A helical leucine of the target, a DNA-binding protein from a Methylocystaceae bacterium, lay among the aromatic side chains of an antibody Fv heavy chain (VH) in the starting model. The light chain (VL) met a second helical stretch and the loop after it. Structures and binding changes were all computed, with no laboratory measurement.

Target sequence: MYESKNKYASQKEKLFTLSERLEHGMLKPQEVWSLAGKAKTTFYEDVKAGKVVLRKIGLRSSGVYGPDAKRYIESCLSFVGD

Starting Fv: VH: QVQLVQSGAEVKKPGSSVKVSCKASGYTFTKRYLHWVRQAPGQGLEWMGWIFAGLGFTQYNEKFKGRVTITADKSTSTAYMELSSLRSEDTAVYYCARFDRLLDYWGQGTTVTVSS VL: DIQMTQSPSSLSASVGDRVTITCKASQNVYNFLAWYQQKPGKAPKSLISSATNLQSGVPSRFSGSGSGTDFTLTISSLQPEDFATYFCQQHRLLTSTFGQGTKVEIK

Backbone model:
Amino acid sequence: MYESKNKYASQKEKLFTLSERLEHGMLKPQEVWSLAGKAKTTFYEDVKAGKVVLRKIGLRSSGVYGPDAKRYIESCLSFVGD
Amino acid sequence: QVQLVQSGAEVKKPGSSVKVSCKASGYTFTKRYLHWVRQAPGQGLEWMGWIFAGLGFTQYNEKFKGRVTITADKSTSTAYMELSSLRSEDTAVYYCARFDRLLDYWGQGTTVTVSS
Amino acid sequence: DIQMTQSPSSLSASVGDRVTITCKASQNVYNFLAWYQQKPGKAPKSLISSATNLQSGVPSRFSGSGSGTDFTLTISSLQPEDFATYFCQQHRLLTSTFGQGTKVEIK
Repeated sequence: MYESKNKYASQKEKLFTLSERLEHGMLKPQEVWSLAGKAKTTFYEDVKAGKVVLRKIGLRSSGVYGPDAKRYIESCLSFVGD
Repeated sequence: QVQLVQSGAEVKKPGSSVKVSCKASGYTFTKRYLHWVRQAPGQGLEWMGWIFAGLGFTQYNEKFKGRVTITADKSTSTAYMELSSLRSEDTAVYYCARFDRLLDYWGQGTTVTVSS
Repeated sequence: DIQMTQSPSSLSASVGDRVTITCKASQNVYNFLAWYQQKPGKAPKSLISSATNLQSGVPSRFSGSGSGTDFTLTISSLQPEDFATYFCQQHRLLTSTFGQGTKVEIK
């Protein structure tokens, strides 16, 4: 988000809260499946099924847009499986 | 055999801080949310926040923003709730509870009394 | 912030009566709604998750219904051990709010 102008500014970037990330930021795939209580393999099955969308955020990295991650996590935590 | 065992009762002066502990056993501490809920005498339940110890993530009730800090020690499977700038209105029983689709296991509660 | 309004705040009923407690959310919480029972001096006990799912060990006379904004806890045939205070809780948006509680007194 911010360019680091000094050590103080760099420290503020490290303090982005989960709330801020869930409202406007990105989460790593591992953060999402962990918070959702899902195994890695189950998470990627859900991606394939369109239940959660990965977005490219770098050359070799993907993430989940915060609001999408929030909805997915909430649904997983409320799900009663067979 | 999920158990949540909390620290003992506290008597505090206004303006001070309190830190309540909650030791978890019988489940994988880093894979579950742990919530803090309080109840003033004769009143209802009030959600304070949660921690997901595996990632160190927290969420707080906005009413307590700036006064409450929830932490965890993964090596001891212990969560902590610290409430600062105590007022008489903070007199309550403080509970920790595990989340699994709802708050399914609760600690025994910690009574915090704030009086002059 | 999602407000949860329970009604009634208290009620008195006889053993065998059907008891109904309602909970209303200020905005859609889908089925992210739980019910709890609390007896004096004790921690709350979980009853129902996801609006309708009875927890293990909870008697079948307890049931939950509703979705979205309007939810109901029903006790089909009230027993003496059911006198307690009942709370609903929403947990949408990874935050939580409890209703004010409903005290059930048995005559």

Numbering was sequential along each chain. The leucine, target L35, was surrounded by VH Y33, F52, L55 and F57, while VL centered on target K70 to V80. Each candidate was compared with the parent sequence, the best design up to that point.

## Candidate 1: VH R101→I

VH R101, in CDR-H3, rested against target V80. With R101→I included, the binder was predicted to fall far below the parent sequence. No reliable complex was obtained. Although isoleucine might seem a natural partner for valine, this loop may need arginine's reach or polar tip.

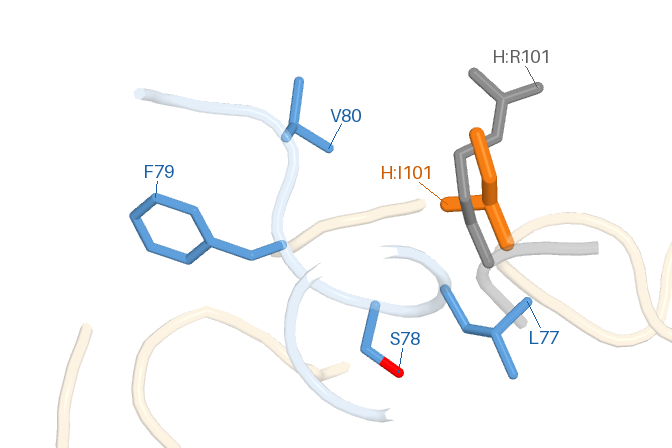
VH R101→I near target L77, S78, F79 and V80, with the old side chain in gray, the new in orange and target residues in blue. Dashes in these pictures mark polar contacts in a single prediction; only those that persist from model to model count as bonds in the text.

## Candidate 2: VH Y33→N and VL L94→I

VH Y33, in CDR-H1, contacted target L35 and L77 and hydrogen-bonded to the L35 backbone. VL L94, in CDR-L3, touched target K70, I73 and E74, with a backbone hydrogen bond to E74. The predicted outcome for target engagement was a large loss. The Fv could not be placed with confidence. Removing the ring or moving the leucine's branch point could each have been responsible.

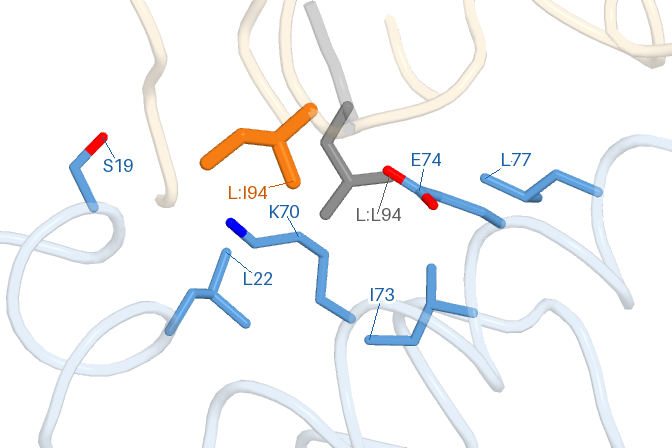
VL L94→I overlaid on the parent pose, near target K70, I73, E74 and L77.

## Candidate 3: VH Y33→W

Y33→W enlarged the VH ring that met target L35 and L77. It made predicted binding weaker. Tryptophan retained those contacts and the hydrogen bond and added target I73, while VH R101 gained contact with target F79 and a backbone hydrogen bond to L77. These gains did not explain the decline, though the larger ring may have fitted less comfortably.

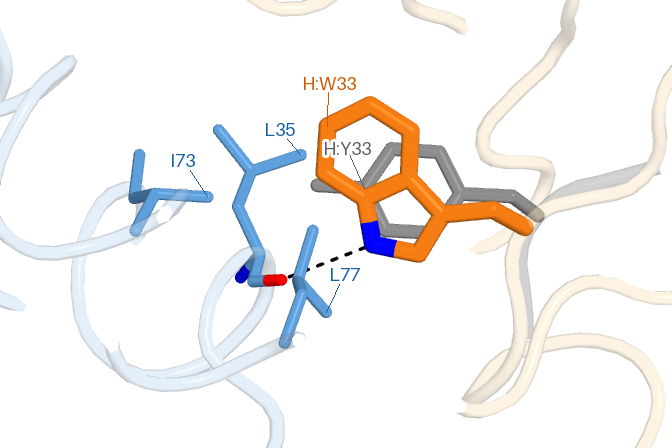
VH Y33→W beside target L35, I73 and L77.

## Candidate 4: VH W50→K and VL N53→I

VH W50, in CDR-H2, lay against target L18, and VL N53, in CDR-L2, against target V80. The pair made for a much worse binder in the model, which found no dependable pose. A charged lysine would plausibly cover a leucine poorly, but the substitutions were not tested separately.

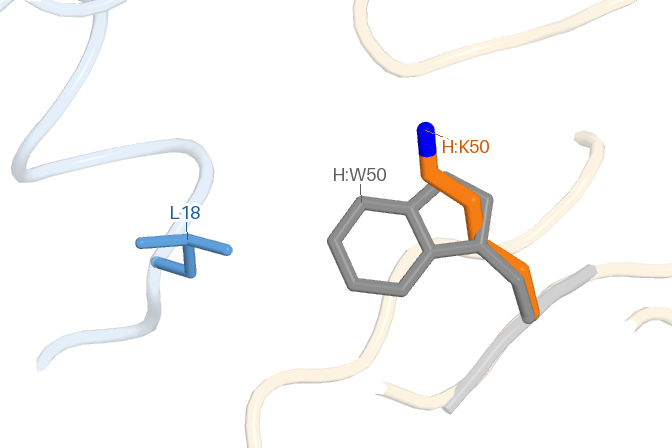
VH W50→K overlaid on the parent pose, near target L18.

## Candidate 5: VH Y33→M and VH L55→N

VH Y33 bridged target L35 and L77, and VH L55, in CDR-H2, touched target E31 and L35. With both substitutions present, the binder was expected to underperform the parent sequence by a wide margin. Its placement was uncertain. Losing a ring and a nonpolar side chain together probably left target L35 poorly covered.

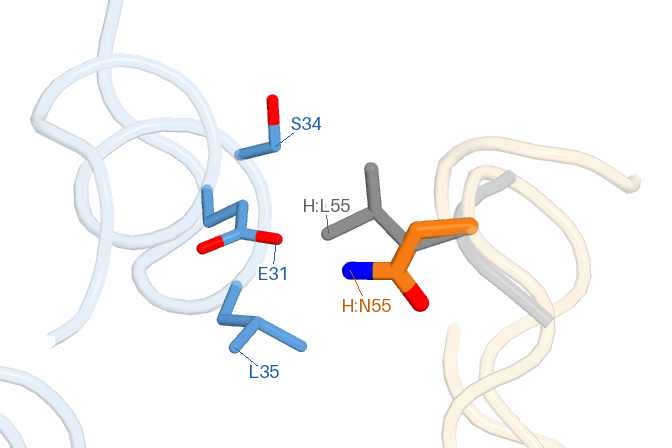
VH L55→N overlaid on the parent pose, near target E31, S34 and L35.

## Candidate 6: VH F57→H and VH F99→W

VH F57, in CDR-H2, spanned target L18, E31 and L35, and VH F99, in CDR-H3, touched target L77. The computed outcome was a large loss of engagement, and no credible complex emerged. Histidine may have been too polar for the leucines, or tryptophan too bulky beside L77.

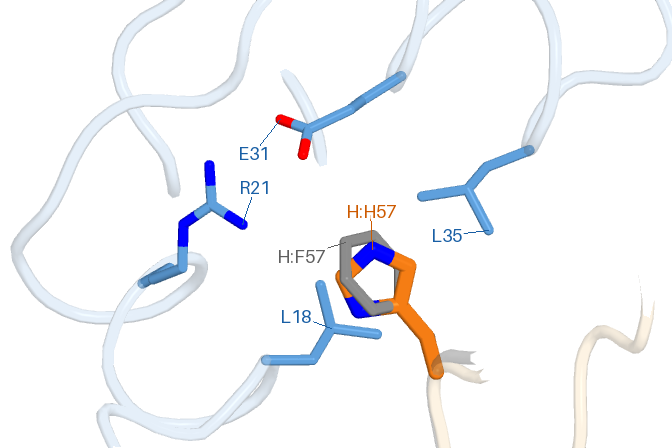
VH F57→H overlaid on the parent pose, near target L18, R21, E31 and L35.

## Candidate 7: VL L93→Y

VL L93, in CDR-L3, contacted target K70 and hydrogen-bonded through its backbone to target E74. L93→Y weakened predicted binding. Tyrosine kept that bond but lost K70, and neighboring VL L94 lost its own bond to E74. The ring probably fitted this helix face less well than leucine.

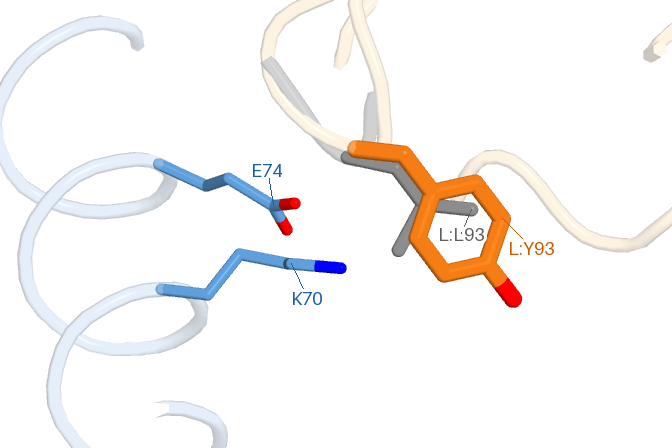
VL L93→Y beside target K70 and E74.

## Candidate 8: VH Y33→I

Y33→I placed a branched aliphatic residue where the VH tyrosine had met target L35 and L77. It made for a far worse predicted binder, with no trustworthy pose. Isoleucine's side chain cannot hydrogen-bond to the L35 backbone, and hydrophobicity alone appeared insufficient here.

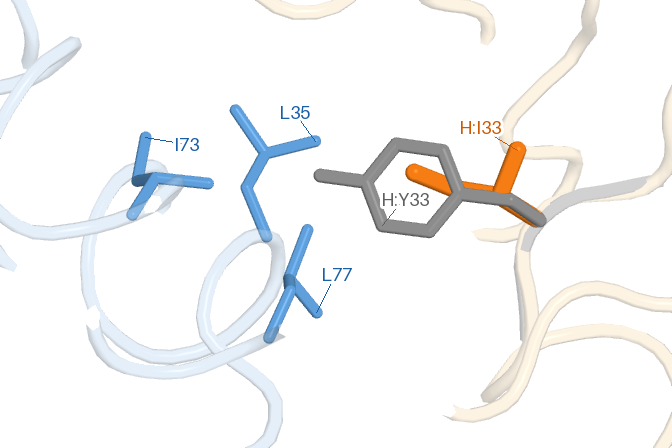
VH Y33→I overlaid on the parent pose, near target L35, I73 and L77.

## Candidate 9: VL Y30→N

VL Y30, in CDR-L1, had no consistent contact with the target. With Y30→N included, the binder was predicted to outbind the parent sequence. Asparagine only grazed target E74, and VL L94 lost its backbone bond to that residue, so the contacts did not explain the gain. A smaller residue may have let the loop settle better. This candidate became the parent sequence.

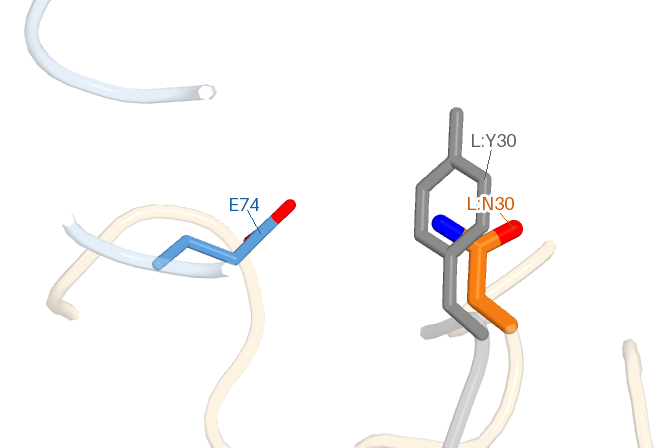
VL Y30→N near target E74.

## Candidate 10: VH R32→K and VH L102→I

Neither VH R32, in CDR-H1, nor VH L102, in CDR-H3, touched the target steadily. The predicted outcome of these conservative substitutions was an improvement. The new residues also stayed clear of the target, but VH R101 gained a hydrogen bond to the target F79 backbone, VL N31 gained one to target S78, and VL R92 came against target E74. Contacts of VH F99 with target L77 and VL L94 with target I73 disappeared.

The effect was probably an indirect adjustment of the loops and could not be assigned to either substitution alone. Both were carried forward with VL Y30→N as the new parent sequence.

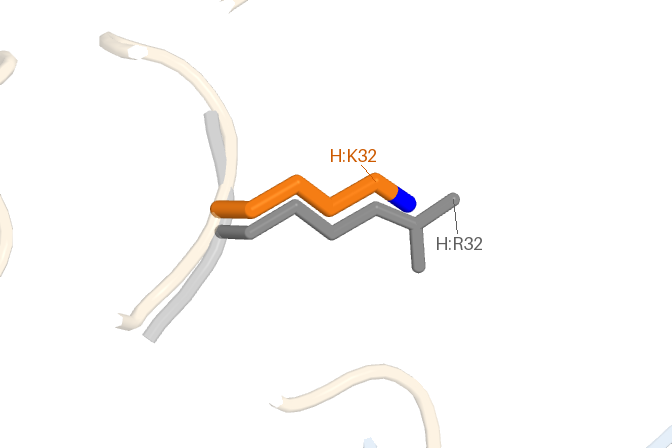
VH R32→K, with no target residue close enough to be drawn.

## Candidate 11: VL F32→Y

VL F32, in CDR-L1, lay across target E74, S75 and S78. F32→Y made modelled binding weaker. Tyrosine kept those contacts, and VH Q59 and VL L94 gained some. However, the VL N31 bond to target S78 was lost, as was packing of VL R92 with target E74 and VH R101 with target V80. The added hydroxyl may have displaced nearby side chains.

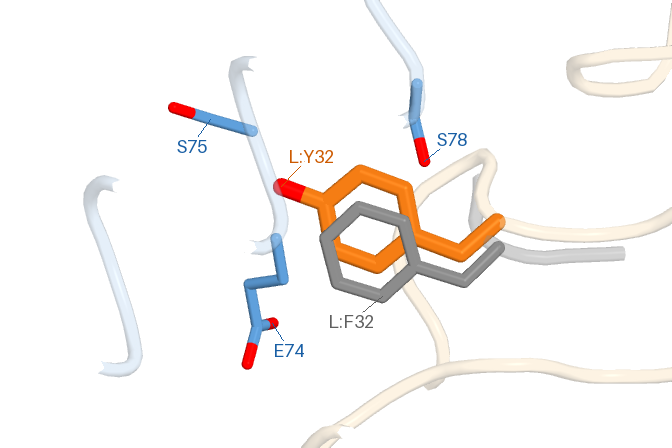
VL F32→Y beside target E74, S75 and S78.

## Candidate 12: VH F52→M and VL R92→H

VH F52, in CDR-H2, covered target S34 and L35, while VL R92, in CDR-L3, formed a salt bridge with target E74. The pair made for a much worse predicted binder. Methionine retained the phenylalanine's contacts, but histidine only brushed E74. Among other shifts, VH L55 lost target L35 and VL N31 lost its bond to target S78. The missing ring, the missing salt bridge or both could have been the cause.

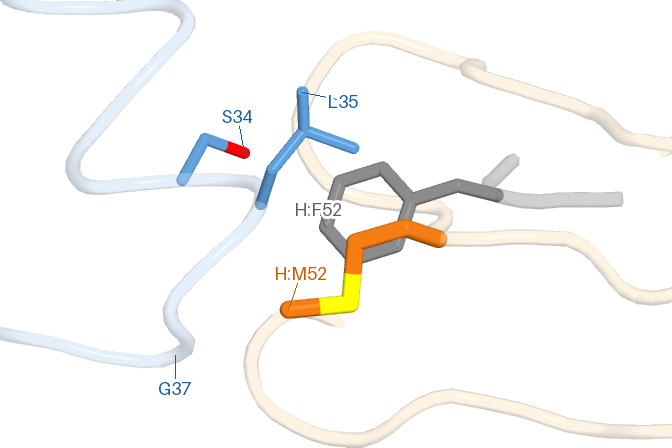
VH F52→M near target S34, L35 and G37.

## Candidate 13: VH F52→R

F52→R introduced a charge where the VH ring had covered target S34 and L35. With it included, the binder was expected to trail the parent sequence badly. Arginine hydrogen-bonded to the S34 backbone, but neither it nor VH L55 packed against L35, and VL contacts with target S75 and S78 were reduced. The new bond apparently could not replace nonpolar cover of the leucine.

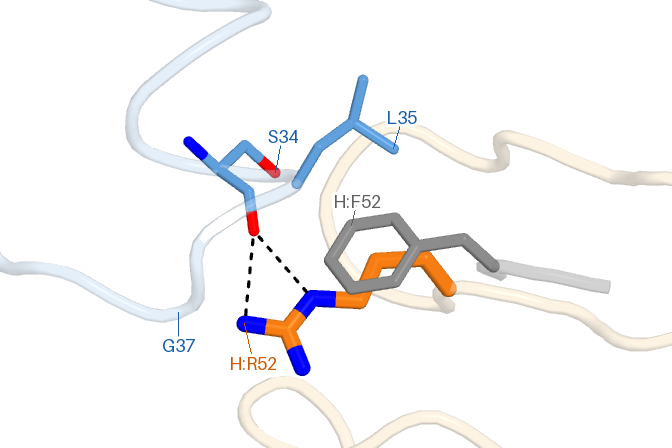
VH F52→R near target S34, L35 and G37.

## Candidate 14: VH F57→R

VH F57 contacted target L18, E31 and L35. The predicted outcome of F57→R was a large loss, and the binding mode was unresolved. Arginine could in principle have paired with E31, but the flanking leucines probably favored a nonpolar ring, consistent with the earlier histidine candidate.

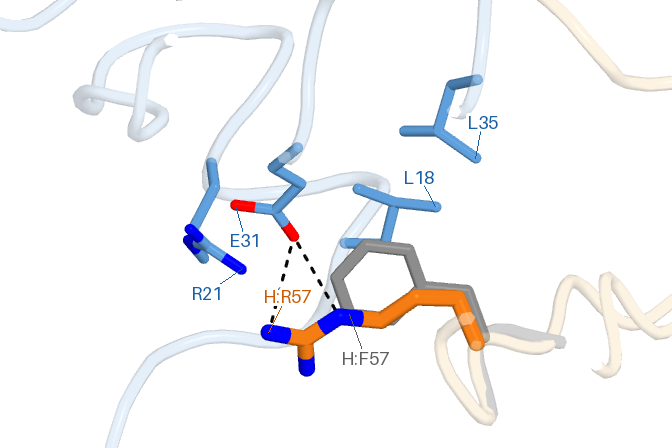
VH F57→R overlaid on the parent pose, near target L18, R21, E31 and L35.

## Candidate 15: VL F32→R and VL R92→T

VL F32 touched target E74, S75 and S78, and VL R92 supplied the salt bridge to E74. Together, the substitutions left predicted binding about the same. VL R32 took over the salt bridge without contacting the serines, VL T92 lightly touched target K70 and E74, and VH R101 lost target V80. Relocating the positive charge may have offset the losses. The parent sequence was retained.

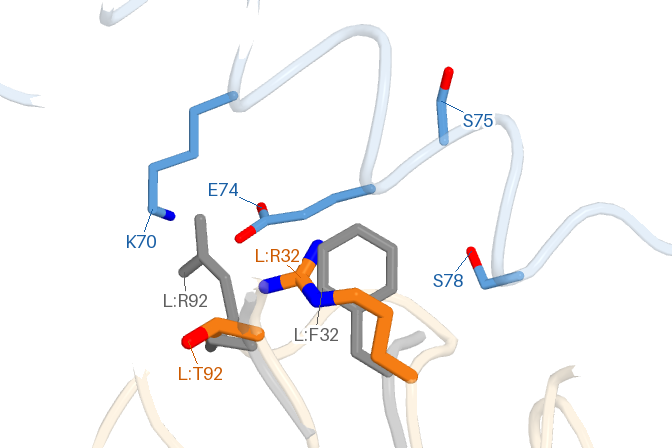
VL F32→R and VL R92→T near target K70, E74, S75 and S78.

## Candidate 16: VH Y33→M

Y33→M, now made alone, replaced the VH tyrosine that contacted target L35 and L77. It made for a far worse binder in the prediction. Methionine scarcely reached either leucine and formed no hydrogen bond to the L35 backbone. VH Q59 gained a bond to target S19, but VL N31 and L93 lost contacts. The position appeared to need both a ring and a hydrogen-bond donor.

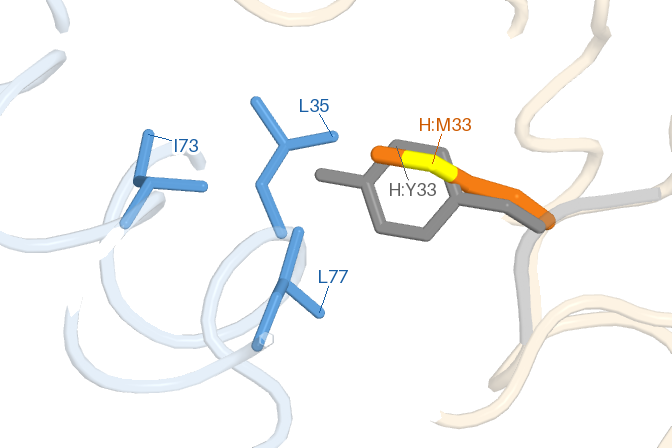
VH Y33→M beside target L35, I73 and L77.

## Candidate 17: VH F52→I

F52→I kept a nonpolar residue at the VH position facing target S34 and L35. With this substitution, the binder was predicted to fall well short of the parent sequence, and no convincing pose was found. Alongside the methionine and arginine candidates, this suggested that the flat ring mattered as well as hydrophobicity.

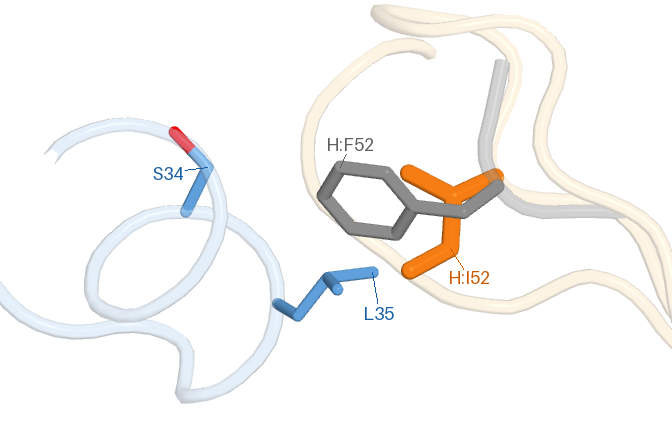
VH F52→I overlaid on the parent pose, near target S34 and L35.

## Final design and target preferences

The best design was candidate 10, carrying VH R32→K, VH L102→I and VL Y30→N. Its interface was modelled with confidence, and its predicted binding was far better than that of the starting Fv.

Final Fv: VH: QVQLVQSGAEVKKPGSSVKVSCKASGYTFTKKYLHWVRQAPGQGLEWMGWIFAGLGFTQYNEKFKGRVTITADKSTSTAYMELSSLRSEDTAVYYCARFDRILDYWGQGTTVTVSS VL: DIQMTQSPSSLSASVGDRVTITCKASQNVNNFLAWYQQKPGKAPKSLISSATNLQSGVPSRFSGSGSGTDFTLTISSLQPEDFATYFCQQHRLLTSTFGQGTKVEIK

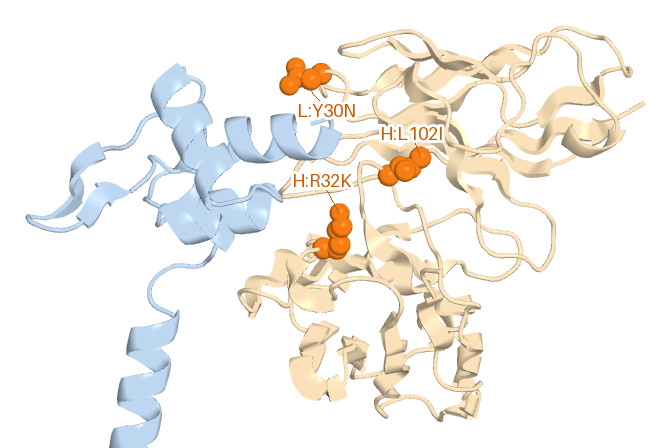
The final complex, with the target in pale blue, the binder in pale orange and side chains that differ from the start as orange spheres.

The predictions favored aromatic cover around target L35: tyrosine at VH 33, hydrogen-bonded to the target backbone, and phenylalanine at VH 52 and 57. VH W50 and L55 completed this patch over target L18 and L35, although neither was varied alone. The models also favored arginine at VH 101 against target F79 and V80, and leucine at VL 93 near target K70. Target E74 appeared to prefer a nearby arginine, supplied either by VL R92 beside F32 or by VL R32 paired with T92. VL N31 and S50 hydrogen-bonded to target S78.

The predicted gains came from smaller or conservative substitutions at positions without steady target contact. The predictions argued against charged or aliphatic replacements for the rings around target L35, and against larger side chains at VH 33, VL 32 and VL 93, even when these preserved or added contacts.